Researcher: The target is a bacterial DUF2493 domain-containing protein: MKLAVIGSKEFQDFRLLAIEIEKENNVTKIISGAALGTDSLARRYAIQNNIPLLEFPPDYAKYGTQAKHVRDNQIVNHCDKVLAFWDGVCEGTKYTMDYAHQQKVPVRIVWVGKPRTGNKM

The starting binder is a nanobody, numbered sequentially along its chain: QVQLAESGGGLVQAGGSLRLSCAASGRFSGLIAMGWFRQAPGKERDFVAGINQNDGDTYYADSVKGRFTITRDNYKNTLYLQMDSLKPEDTAVYYCKGLEGPLATTPLPDVWGQGTLVTVSS

Predicted complex (target, then binder):
């Protein structure tokens, strides 16, 4: 099963990301954007677990202001399921979930809080 | 378009309990996820609890885990937040949020309620 892992650029909880990916059955490929936050953690997870990784960076030269949306469409079009780490406000994550729903790709939302500065409480 | 209305806020002593309700008007069956957020004076709006329609899975911020319980009643079109063992730090305006599922070609609209004030006195 090809799993897209998406979320905000501010998400930094690798342990939670790993736990939630491990709940998915038979992940054979991870699909993500090439951004900070969730995408960086997904890359780290894929490398550490020897899972094939496919990343889609935005192509601003070709698509201009639509580059991020085209990239998000590419993520959805190459996966079987979307796992979204969503803070309830990130617009980029919302766009990708909306597109996945329109394409009838299953979406599982992991609700997250904002990262804390300093020690966790 | 779905509209959300929170109720059940008020003043309560530390250690007490409140139950918040979020009634949805319009097409409730189109909500694929719902959550509670809170905003304390001088702070940003922060995640409290969430629930997904498809699997019923629930999520909690660390600060409320074990004290708060989120539930969803699809027959009453209502989201609940049971708040037990309340602390002065839980004082905030509590907001309900819904994520509508798309019509075939339409992006999912974000829906927020107007908020309900919870004050926890020491």

Where does it sit?

Modeller: Binder A33, F37, F47, N52 and Y59 surround W111 on a target strand. The binder's CDR3 loop reaches target W86 and G88 and the helical residues K94, H101 and Q102. Nothing here is measured in a lab: structures and outcomes alike are computed predictions. Each mutant is compared with the reference, the best design so far.

Researcher: Binder L108 in CDR3 hydrogen-bonds through its backbone to target K94. What does L108→R do?

Modeller: It is predicted to be harmful, and the mutant has no reliable placement on the target. Arginine keeps the same backbone, so the side chain is the likely problem, perhaps its positive charge near K94.

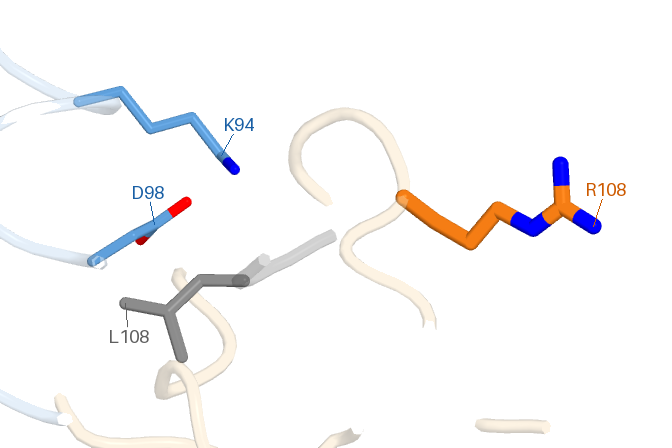
L108→R is overlaid on the reference pose, with the old side chain gray, the new one orange, and target K94 and D98 blue. The close-ups each come from a single predicted structure, whose polar contacts are dashed; the description keeps to bonds found in a majority of the models.

Researcher: In CDR1, G35 only grazes target W111. What about G35→W?

Modeller: That ranks worse, and the docking becomes uncertain. There is probably too little room for another tryptophan ring beside W111.

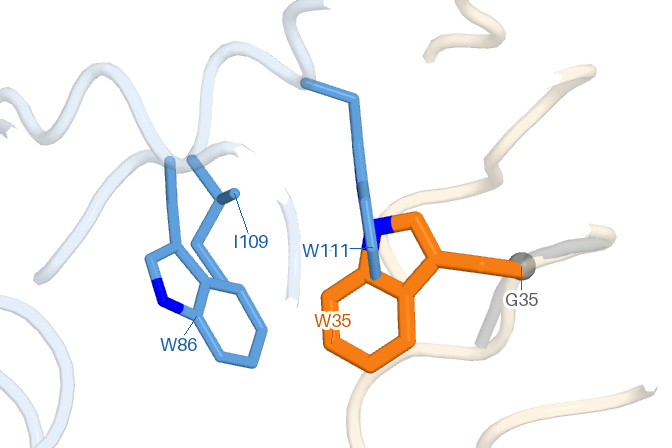
G35→W is overlaid on the reference pose near target W86, I109 and W111.

Researcher: Y59 in CDR2 hydrogen-bonds to the target's I109 backbone and lies against its V110 and W111. How does Y59→R/L108→F fare, which also changes the residue bonded to target K94?

Modeller: It is a poorer predicted binder, with no clear binding arrangement. Losing the tyrosine's ring and hydrogen bond could explain that, but the two substitutions cannot be separated.

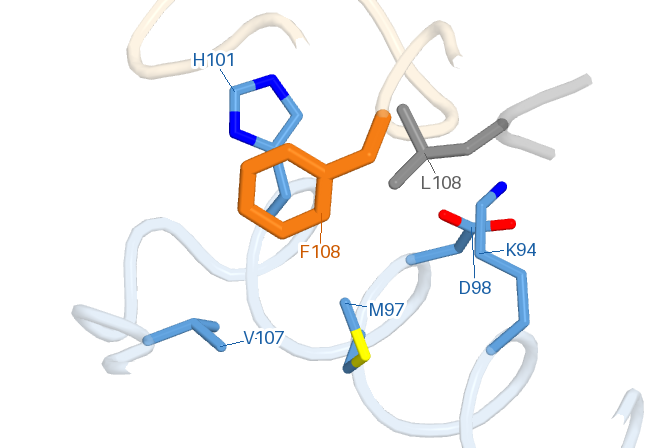
L108→F is shown with target K94, M97, D98, H101 and V107.

Researcher: And G50→R/D55→Q/Y59→G, all in CDR2? G50 brushes target W111, D55 brushes target R108, and Y59 rests on that strand.

Modeller: The calculation disfavors it and cannot place it reliably. Arginine may crowd W111, while glycine would remove the tyrosine's packing.

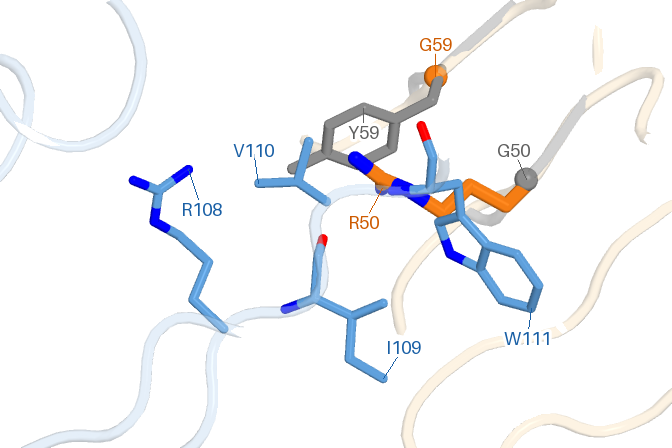
Y59→G and G50→R are overlaid on the reference pose beside target R108, I109, V110 and W111.

Researcher: Consider N54→S/T106→S/D110→Y. N54 in CDR2 has no lasting contact; in CDR3, T106 skims target Q102 and D110 lies against target K94.

Modeller: This mutant ranks worse, and its position is unresolved. Removing a negative charge beside the lysine is a plausible cause, though it is not isolated here.

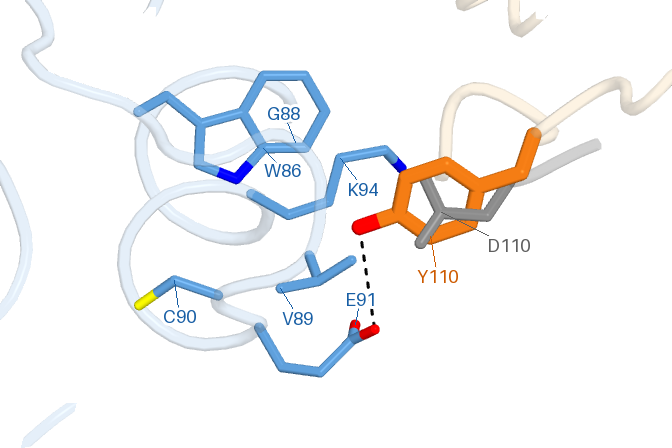
D110→Y is shown with target W86, G88, V89, E91 and K94.

Researcher: What of Y59→T/L103→Y/L108→V? Y59 contacts the target strand and L108 target K94, while L103 in CDR3 has no consistent partner.

Modeller: The combination is predicted to be damaging, and no dependable complex emerges. Threonine may be too short to replace tyrosine along the strand, although the other substitutions could contribute.

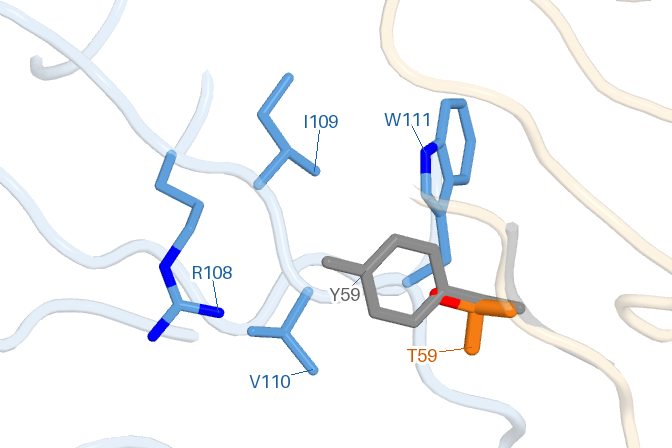
Y59→T is overlaid on the reference pose with target R108, I109, V110 and W111.

Researcher: Binder D55 makes only glancing contact with target R108. What happens with D55→T alone?

Modeller: It is disfavored, so the starting design remains the reference. The docking is uncertain, but aspartate may offer an attraction to arginine that needs little direct contact.

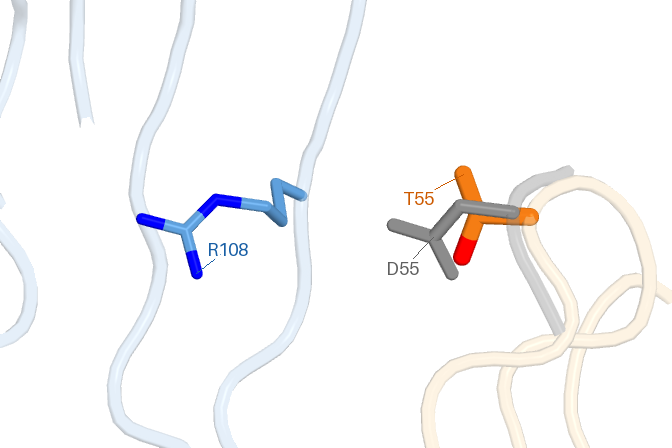
D55→T is overlaid on the reference pose near target R108.

Researcher: P109 in CDR3 has no persistent contact with the target. How about P109→R?

Modeller: That is predicted to be helpful and becomes the reference. The arginine finds no steady partner either. Binder L108 gains packing against target M97 and H101, while binder K97, P102 and W112 lose theirs against target W86, H101 and V89, respectively. Removing proline's backbone constraint may let the loop settle differently.

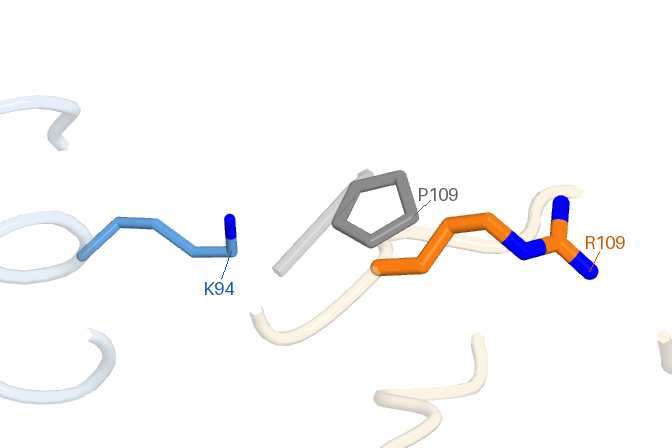
P109→R is shown with target K94.

Researcher: Binder L103 now grazes target H101. What does L103→G do?

Modeller: It ranks better and is carried forward. The G103 backbone hydrogen-bonds to H101, although binder L108 loses its backbone bond to target K94. Glycine's flexibility probably lets the main chain turn toward the histidine.

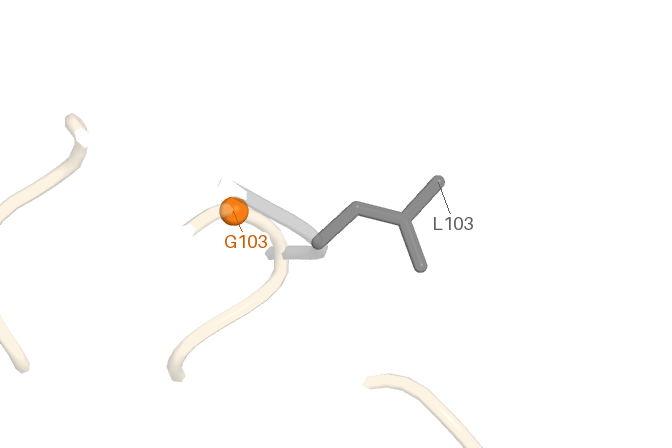
L103→G is shown with no target residue close enough to draw.

Researcher: And T106→S by itself, where the threonine lightly touches target H101?

Modeller: It is predicted to be harmless, ranking about the same, so the reference keeps threonine. The serine brushes target Q102. Binder L108 regains its backbone bond to target K94 while binder D110 loses a salt bridge to that lysine, changes that may offset each other.

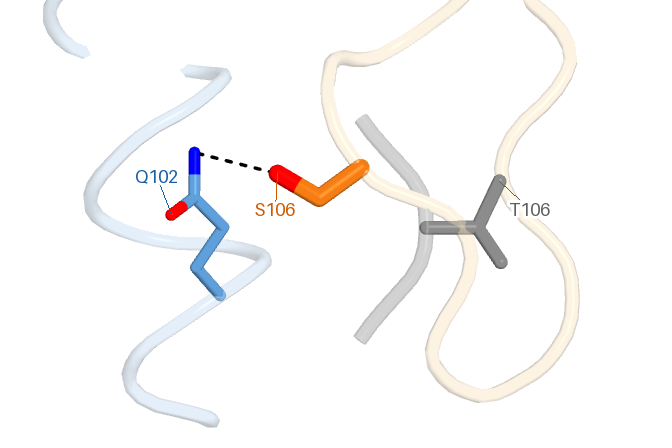
T106→S is shown with target Q102.

Researcher: Take Q53→L/G101→N. Q53 in CDR2 has no regular partner, and G101 in CDR3 just reaches the target's H101.

Modeller: The pair gives a better predicted binder and becomes the reference. Binder N101 hydrogen-bonds to target H101, while L53 still lacks a partner. Binder P107 now lies against target D98, binder L108 recovers its bond to target K94, and binder D62 approaches the like-charged target D13. Packing is lost between binder L108 and target M97 and D98, and between binder D110 and target K94. The asparagine's bond may contribute, but neither substitution is tested alone.

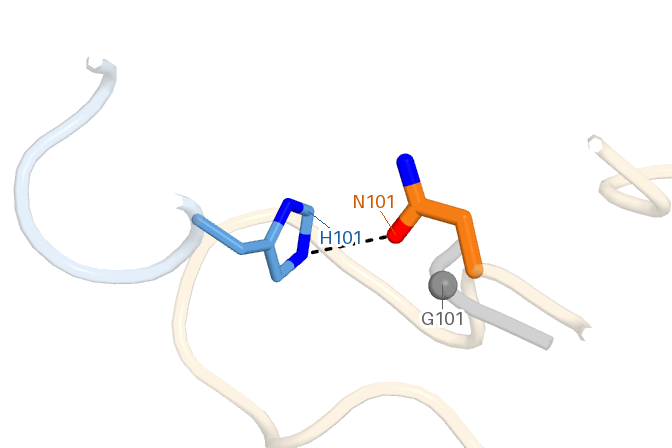
G101→N is shown with target H101.

Researcher: L99 in CDR3 sits against target W86. What about L99→I?

Modeller: It ranks far worse, with no trustworthy placement. Isoleucine is similarly hydrophobic but branches nearer the backbone, which suggests that shape matters beside this tryptophan.

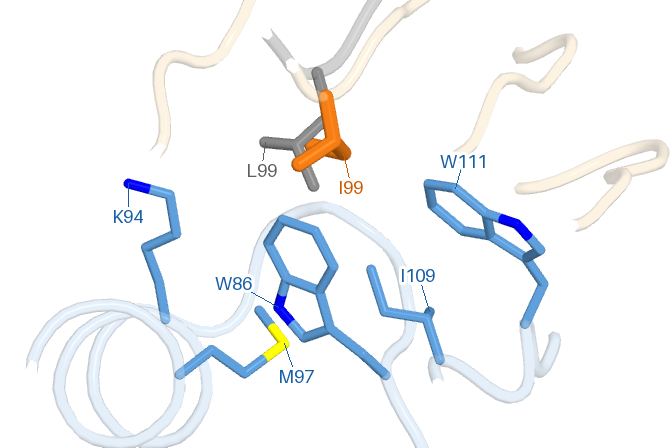
L99→I is shown with target W86, K94, M97, I109 and W111.

Researcher: Binder G103 and T106 now both make backbone hydrogen bonds to target H101, and T105 skims target Q102. How does G103→P/T105→S/T106→Y compare?

Modeller: It is a poorer predicted binder. Y106 keeps its backbone bond and S105 its light contact, but P103 merely grazes H101. Binder D62 also moves away from target D13. Proline is rigid and has no backbone NH, so the bond lost at 103 is a reasonable suspect among these changes.

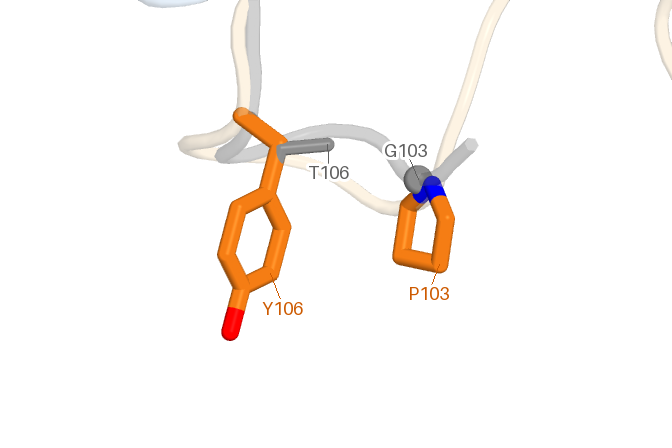
T106→Y and G103→P are shown with no target residue near enough to draw.

Researcher: Binder L108 now bonds through its backbone to target K94 and D98 and leans on target H101. What does L108→K give?

Modeller: The calculation strongly disfavors it and finds no convincing arrangement. As with arginine, a positive side chain probably suits the surface near K94 poorly, and leucine's hydrophobic packing may be missed.

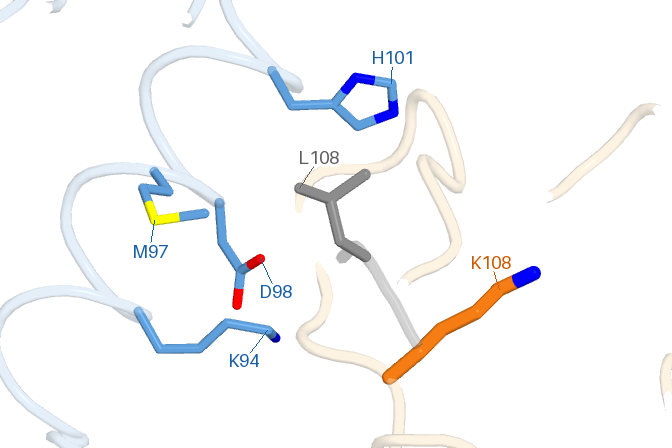
L108→K is overlaid on the reference pose with target K94, M97, D98 and H101.

Researcher: N52 in CDR2 hydrogen-bonds to target W111 and the target's I109 backbone. And N52→D?

Modeller: That is predicted to be very damaging, leaving the complex ill-defined. Aspartate has nearly the same shape but lacks the amide NH2, so it presumably cannot donate a bond to the strand's backbone carbonyl.

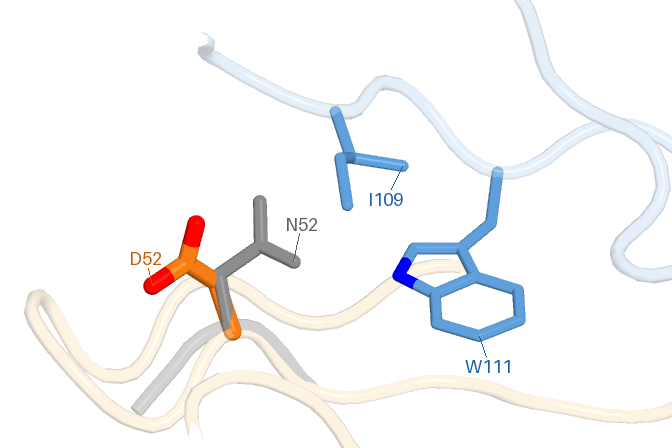
N52→D is shown with target I109 and W111.

Researcher: What about A33→R/A104→G/T106→P? A33 in CDR1 rests on target W111, A104 brushes target H101 and Q102, and the T106 backbone bonds to that histidine.

Modeller: It is a far poorer predicted binder, without a reliable docking. Arginine may not fit against W111, and glycine and proline may reshape CDR3; their shares are unknown.

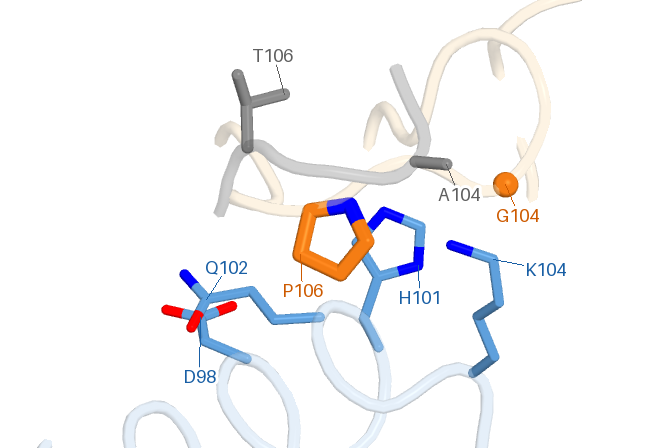
T106→P and A104→G are overlaid on the reference pose with target D98, H101, Q102 and K104.

Researcher: K97 in CDR3 hydrogen-bonds to the backbone of target G88. How does K97→R fare?

Modeller: It ranks far below the reference, and its placement is uncertain. The charge is unchanged, so arginine's broader tip probably fits badly where lysine reaches the loop.

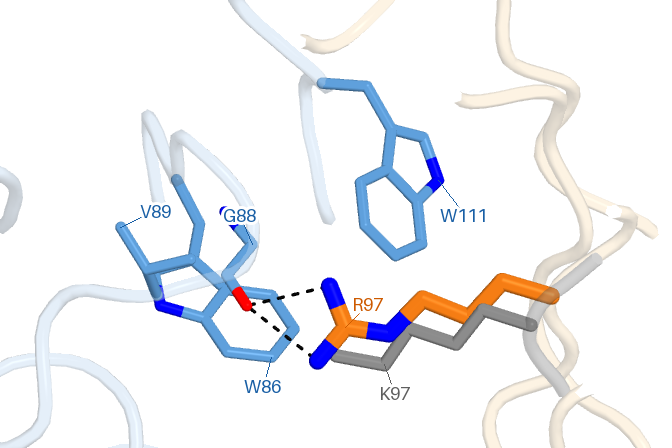
K97→R is shown with target W86, G88, V89 and W111.

Researcher: And F28→T/P102→A/T106→S? Neither F28 in CDR1 nor P102 in CDR3 has a stable contact, while T106 has its backbone bond to target H101.

Modeller: This is predicted to be advantageous and becomes the reference. T28 and A102 have no steady partners, and S106 loses the bond, only brushing target H101 and Q102. These contacts do not explain the gain. T106→S alone was neutral, but in an earlier reference.

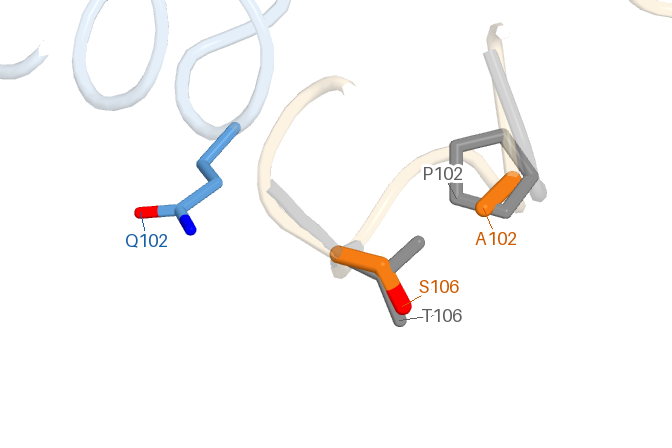
T106→S and P102→A are shown with target Q102.

Researcher: Which design is best overall?

Modeller: That one, which ranks far better than the start and has a confidently predicted interface. It carries F28→T/Q53→L/G101→N/P102→A/L103→G/T106→S/P109→R, and its sequence is: QVQLAESGGGLVQAGGSLRLSCAASGRTSGLIAMGWFRQAPGKERDFVAGINLNDGDTYYADSVKGRFTITRDNYKNTLYLQMDSLKPEDTAVYYCKGLENAGATSPLRDVWGQGTLVTVSS

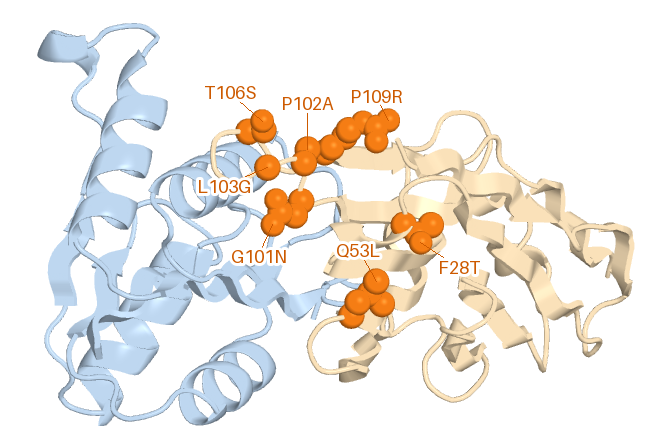
The final complex is shown with the target pale blue, the binder pale orange and the side chains that differ from the start as orange spheres.

Researcher: What does this target want from a binder?

Modeller: The predictions favor a close fit around target W111: small binder residues at 33, 35 and 50, aromatic ones at 37, 47 and 59, and asparagine at 52 to bond with the strand. Single substitutions support G35 and N52; the rest is inferred from contacts or combined substitutions. In the modelled framework, E44 adds a salt bridge to target K114, and W112 covers target V89.

In CDR3, they favor lysine at 97 for the target's G88 backbone, leucine at 99 against target W86, and leucine at 108 on the helix, with P107 against target D98. Glycine at 103 offers its backbone to target H101, and arginine in place of proline at 109 seems to help indirectly. The binder N101 hydrogen bond is not among the final design's steady contacts, so it deserves less weight.

They argue against bulk at binder position 35, positive charge at 108, threonine in place of D55 and, less certainly, proline at 103. Even the conservative N52→D, K97→R and L99→I are strongly disfavored. The predicted gains come from keeping those anchors and changing loop positions that start with little or no target contact, mostly in CDR3.